Interviewer: The target is a DegV domain-containing protein from Bacillota, or possibly one domain of it: MKTIILTDSCCDLPLQFIEDNSDILDTIEMIFNINGKDYFDDFGKTLSHDEFYKYLRNGIIPSTAQISSYRIMQKFKKHYDKGNSLIYLPLTSGLSGTYNNAVLARNSFLEENPDADITVIDTFSASVGQGILVIHAVEMLRDGISKDDVINWLEENKFKTNHWFAVKDLMYLKKGGRISSTTATVGTLLNVKPIIIVNDKGELRSYTNVRGRKKSLRFIFDKFKEHAVDIENTIVIIGHGNCLEDAYKLEQMIRSEFTPKKIVISELGSTIASHVGPDMIALAFVGNRRENK

The starting design is an 87-residue minibinder: SPEDFDVSEYMTPEEIAELQRLTEENLRAAEANGDDEDEMSEAQYEFLVRVIRRSGRRIGSEQAVLDKLRIGLGFDQADYDRLRRRL

Where do they meet?

Designer: Mainly along a target loop carrying V186, T188, L189 and L190, the strand residues V192 and N209 to R211, and the start of a helix bearing K214 and K215. The site is part hydrophobic and part positively charged. Every residue we name above 180 is the target's, and the rest are the binder's. All structures and binding effects here are computational predictions, not measurements. Each mutant is built on, and compared with, the best design so far, the incumbent.

Interviewer: Take L48->I + G74->F. What do the original residues do?

Designer: L48, in the second helix, rests against L190, and the loop residue G74 makes a backbone-to-backbone hydrogen bond with R211. The predicted effect is negative. I48 has no steady contact, and F74 lies against V192 and N209 without the backbone bond. Either loss could be responsible.

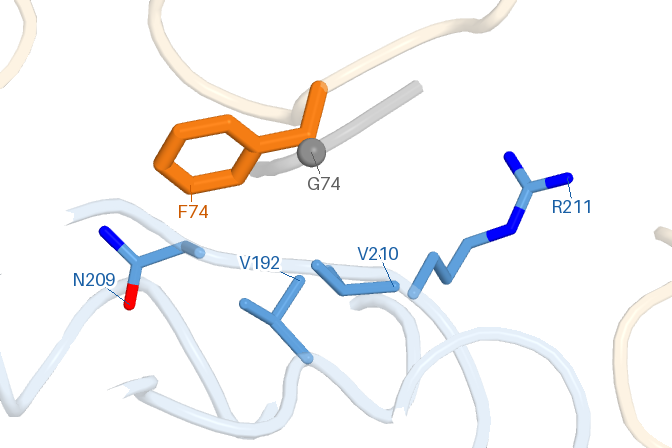
G74->F near target V192, N209 and R211, with the old side chain gray, the new one orange and target residues blue. These views use one predicted model apiece and draw its polar contacts as dashes; only those that persist from model to model count as bonds in the text.

Interviewer: What about L73->I?

Designer: L73, in the third helix, nestles among V186, L189, L190 and V192. The calculation strongly disfavors this mutant. I73 reaches only L190. Isoleucine is as hydrophobic as leucine but branches closer to the backbone, so its shape probably keeps it from covering the patch.

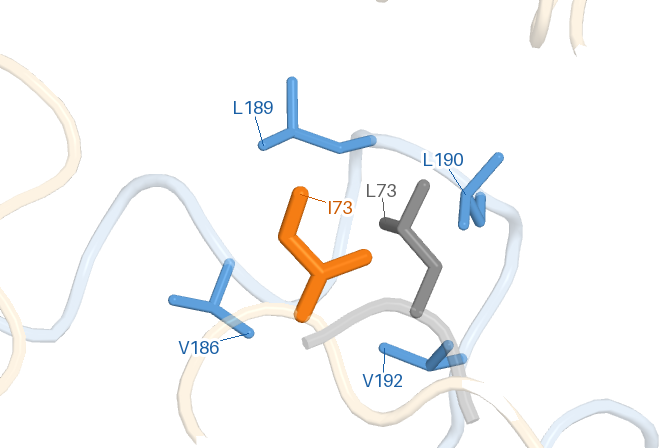
L73->I with target V186, L189, L190 and V192.

Interviewer: And F5->M?

Designer: F5, in the N-terminal loop, leans on V186. This is a predicted loss. M5 moves over to the stretch from S206 to N209, while P2 loses its contact with T208 and E3 its salt bridge with R205. The methionine seems to pull the tail into a less useful arrangement.

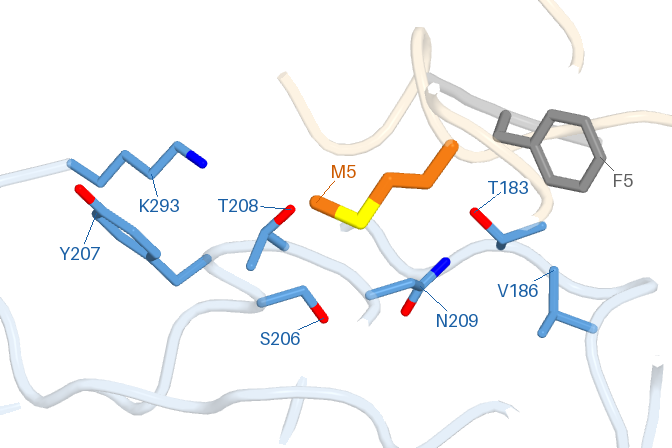
F5->M with target V186 and S206 to N209.

Interviewer: How does T23->A fare?

Designer: T23, in the first helix, touches L190 and hydrogen-bonds to its backbone. The mutation is predicted to be damaging. A23 only grazes T188 and L190. Threonine offers a hydroxyl for the backbone and a methyl for packing, and alanine presumably falls short on both jobs.

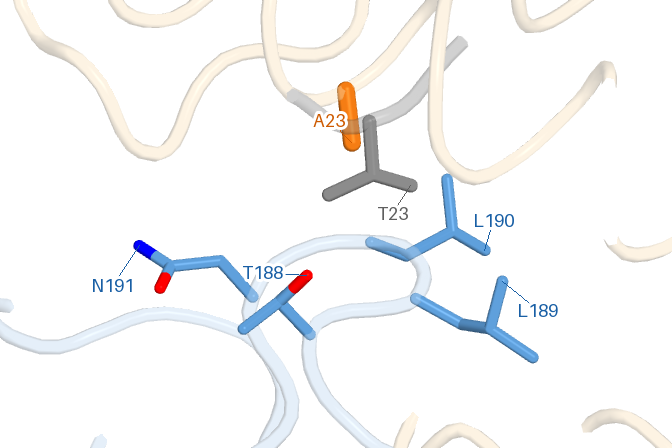
T23->A with target T188, L189, L190 and N191.

Interviewer: What happens with E37->F + L73->F?

Designer: E37, in a loop, just brushes N191 and R213, and L73 occupies the hydrophobic patch. The pair is favored by the calculation and becomes the incumbent. F73 keeps V186, L189, L190 and V192, while F37 has no steady contact in this model. Elsewhere, D38 settles against K214 and K215, and D79 gains a salt bridge with K215. The ring may fill the patch more fully, but neither mutation is tested alone.

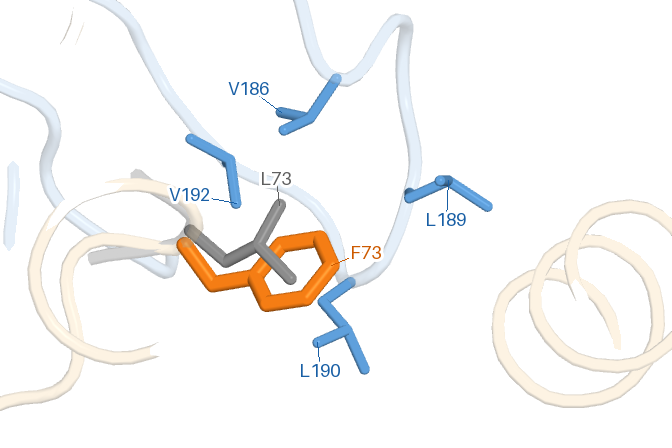
L73->F with target V186, L189, L190 and V192.

Interviewer: Back at the N-terminus, what of P2->N?

Designer: P2 sits against T208. The change is predicted to be tolerated, with no real gain, so the incumbent stays. N2 keeps that contact and adds a hydrogen bond to S206. A bond at an exposed chain end may be worth little, since water competes for the same groups.

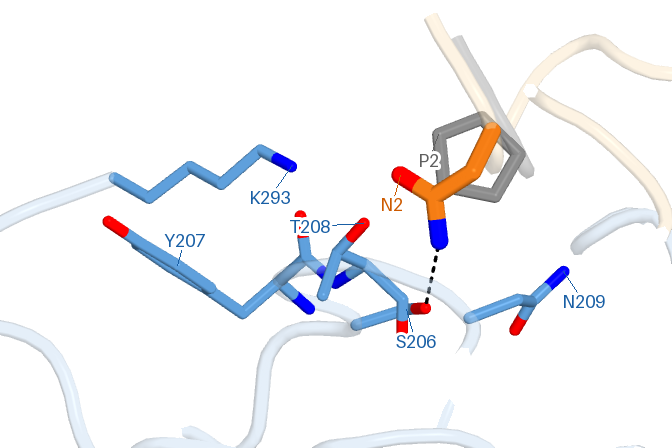
P2->N with target S206 to N209.

Interviewer: And its neighbor, E3->Q?

Designer: In the incumbent, E3 touches S206 and hydrogen-bonds to the backbones of A184 and S206. The predicted effect is neutral, and we keep the glutamate. Q3 retains only the packing against S206, which suggests that those bonds and the negative charge contribute little here.

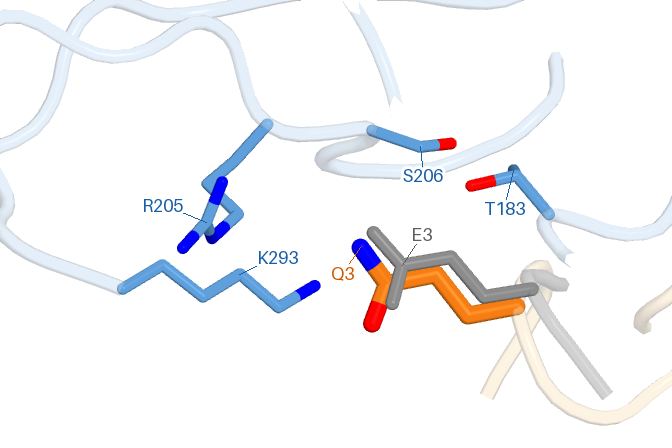
E3->Q with target T183, R205 and S206.

Interviewer: What does D79->E do?

Designer: D79, in the fourth helix, forms salt bridges with R211 and K215. This mutant is superior by the score and takes over as the incumbent. E79 keeps both bridges and also lies along R211, while D38 picks up a hydrogen bond to N191 and contact with R213, letting go of K215. The extra methylene probably lets the same charge reach its partners more comfortably.

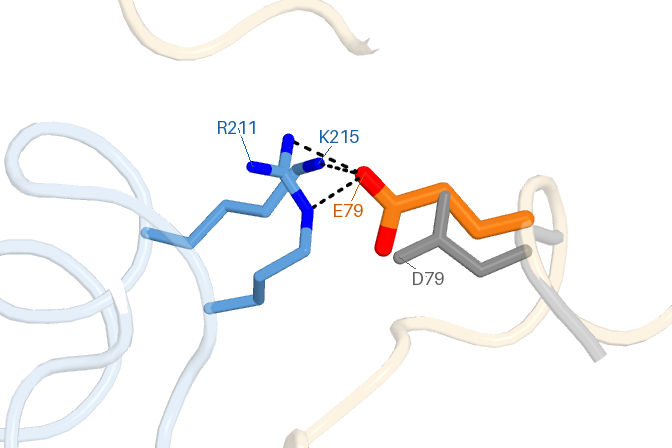
D79->E with target R211 and K215.

Interviewer: Consider E3->Y + F75->Y.

Designer: E3 now pairs with R205 and contacts S206, while the loop residue F75 rests on L190 and R211. The calculation disfavors the combination. Y3 packs against S206 and Y207 and bonds to their backbones, but has no salt bridge. Y75 leaves L190 and hardly meets R211. Its hydroxyl may suit that nonpolar spot poorly, though the tyrosine at position 3 could share the blame.

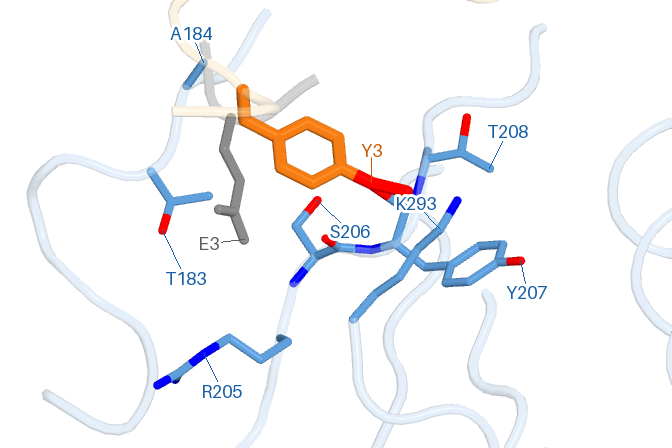
E3->Y with target R205, S206 and Y207.

Interviewer: What about D36->E + D76->E?

Designer: Both are loop residues. D36 only skims K214, and D76 lies against K215 in a salt bridge. The result is a predicted loss. E76 keeps that bridge. E36 reaches K214 and pairs with K249, but also approaches the like-charged D246. Meanwhile G74 loses its backbone bond to R211, and D38 its bond to N191. Repulsion or displaced loops could explain it, so a longer acid is not automatically an improvement.

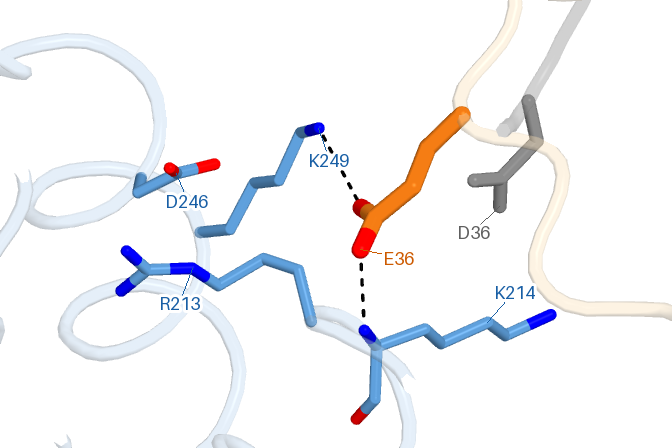
D36->E with target R213, K214, D246 and K249.

Interviewer: How about Q20->L + D76->Y?

Designer: Q20, in the first helix, hydrogen-bonds to T188 and touches L189, and D76 pairs with K215. The predicted effect is strongly negative. L20 keeps only the L189 contact. Y76 lies against R211 and K215 and bonds to the R211 backbone, but the salt bridge is gone, and D38 loses hold of R213. Removing an acid from beside a lysine is a plausible cost, although the two mutations are not separated.

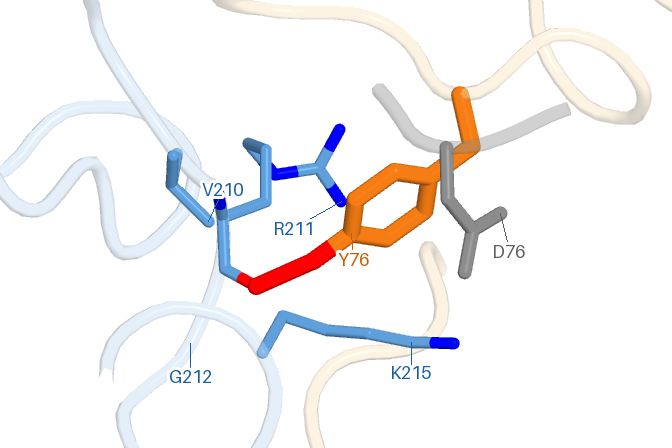
D76->Y with target V210, R211, G212 and K215.

Interviewer: And E39->A?

Designer: E39, in a loop, has only a glancing contact with R211. The mutant is level by the score, leaving the incumbent in place. A39 is just as marginal, and nearby contacts merely reshuffle. Being near an arginine apparently does little for an acid that does not engage it.

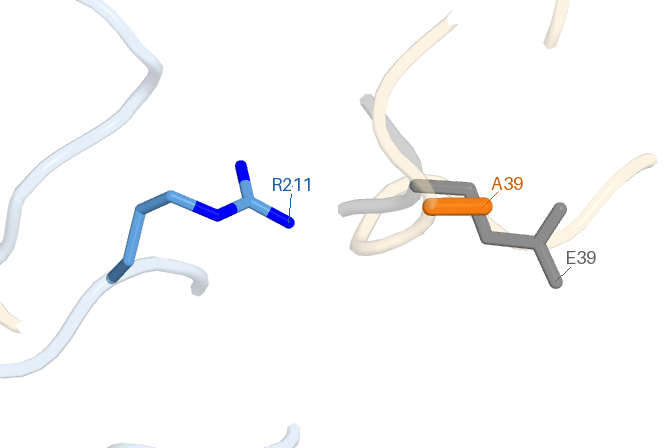
E39->A with target R211.

Interviewer: What comes of E31->D?

Designer: E31, in the first helix, has no lasting contact with the target. The calculation is indifferent, and the mutation is not kept. D31 makes no steady contact either, as might be expected when one acid replaces another away from the interface.

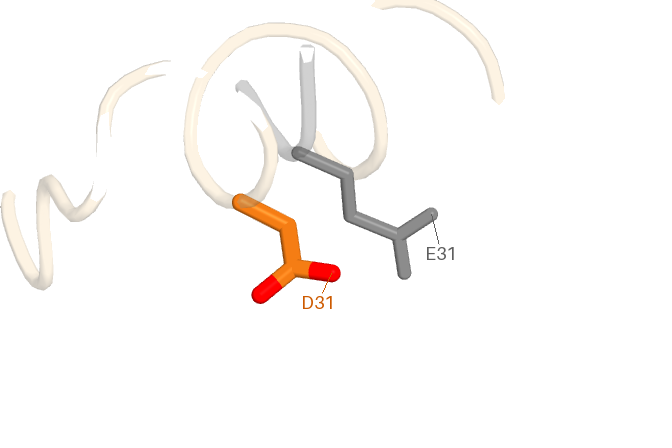
E31->D, with no target residue close enough to be drawn.

Interviewer: Suppose we take D36->I + E79->D.

Designer: D36 is at the fringe of K214, while E79 lies along R211 and bridges to it and K215. This mutant is inferior by the score. I36 has no steady partner. D79 keeps the bridges but loses the packing, and D38 loses its bond to N191. That fits the earlier preference for glutamate at 79, though I36 may also contribute.

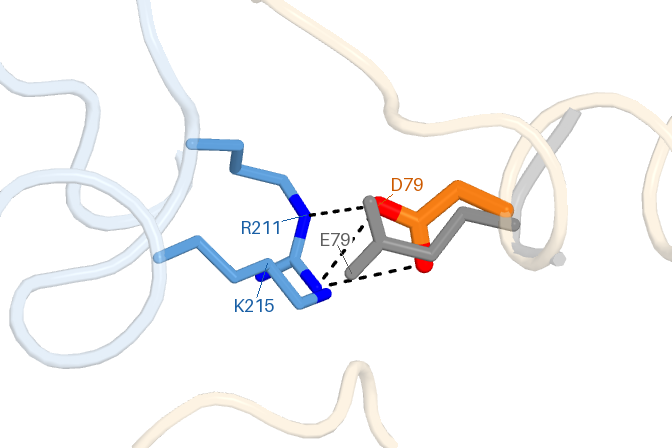
E79->D with target R211 and K215.

Interviewer: What about E3->K + D76->K?

Designer: E3 forms a salt bridge with R205, and D76 forms one with K215. Reversing both charges is predicted to be severely damaging. K3 loses steady contact, K76 sits close to the like-charged K215, and D38 gives up its bonds to N191 and the R213 backbone. Since removing the charge at position 3 is tolerated, I suspect position 76 more, but a lysine at 3 could do harm of its own.

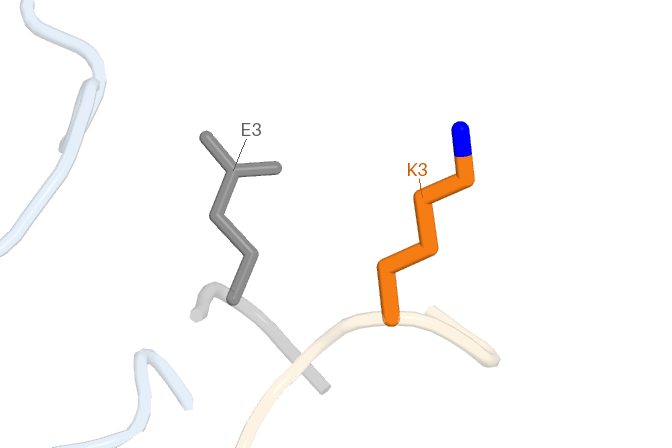
E3->K, with the old binder laid onto the new pose and no target residue close enough to be drawn.

Interviewer: And F5->V + Q44->E?

Designer: F5 leans on V186, and Q44, in the second helix, touches L190. The pair is predicted to be advantageous and becomes the incumbent. V5 only brushes A184, but V7 now meets V186 and D4 bonds to the A184 backbone. E44 still touches L190. The small valine may let the tail settle along the target loop, where methionine strayed toward the strand. Extra negative charge could also suit this basic site, and the credit cannot be divided.

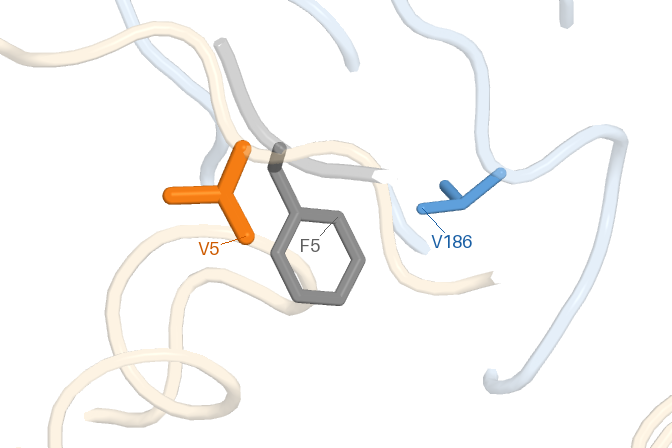
F5->V with target V186.

Interviewer: What does Q20->E do?

Designer: Q20 still bonds to T188 and rests against L189. The predicted effect is negligible, so glutamine stays. E20 keeps the L189 contact without the hydrogen bond, suggesting that this bond is dispensable, or that the added charge offsets its loss.

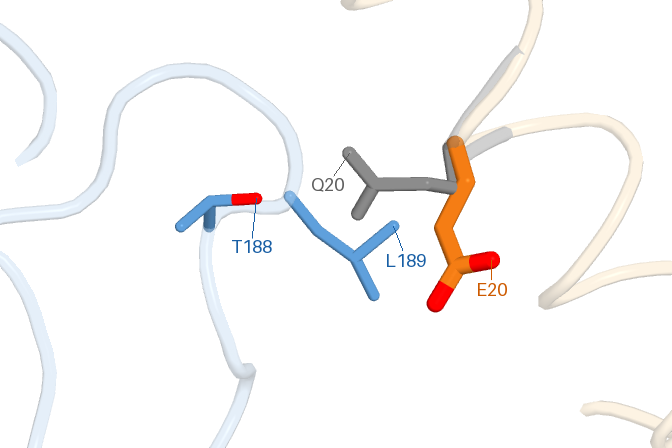
Q20->E with target T188 and L189.

Interviewer: Which design comes out best overall?

Designer: The one carrying F5->V + E37->F + Q44->E + L73->F + D79->E. It is far superior to the start by the score, and its interface is predicted with confidence. Its sequence is: SPEDVDVSEYMTPEEIAELQRLTEENLRAAEANGDDFDEMSEAEYEFLVRVIRRSGRRIGSEQAVLDKLRIGFGFDQAEYDRLRRRL

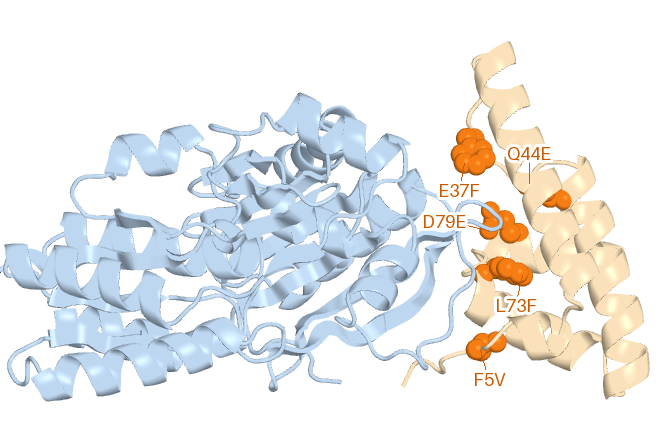
The whole final complex, with the target pale blue, the binder pale orange and the side chains that differ from the start as orange spheres.

Interviewer: So what does this target want from a binder?

Designer: The predictions favor a hydrophobic center with acids beside it. Position 73 needs a side chain that spans V186, L189, L190 and V192, as phenylalanine and leucine do and isoleucine does not. V7 adds contact with V186, while L19, L48 and F75 gather around L190. Threonine at 23 both packs there and bonds to the backbone.

On the basic side, the calculation prefers glutamate at 79 for R211 and K215, and every mutant that replaces D76 is inferior, though each carries a second mutation. D38 and G74 hold the target backbone around R211, and are worth preserving on the evidence of their contacts. Positions 2, 3, 20, 31 and 39 accept at least some changes with little predicted effect.

The predictions argue against alanine at 23 and methionine at 5 and, less certainly, against bulk at 74, tyrosine at 75, a positive charge facing K215, or an acid reaching toward D246.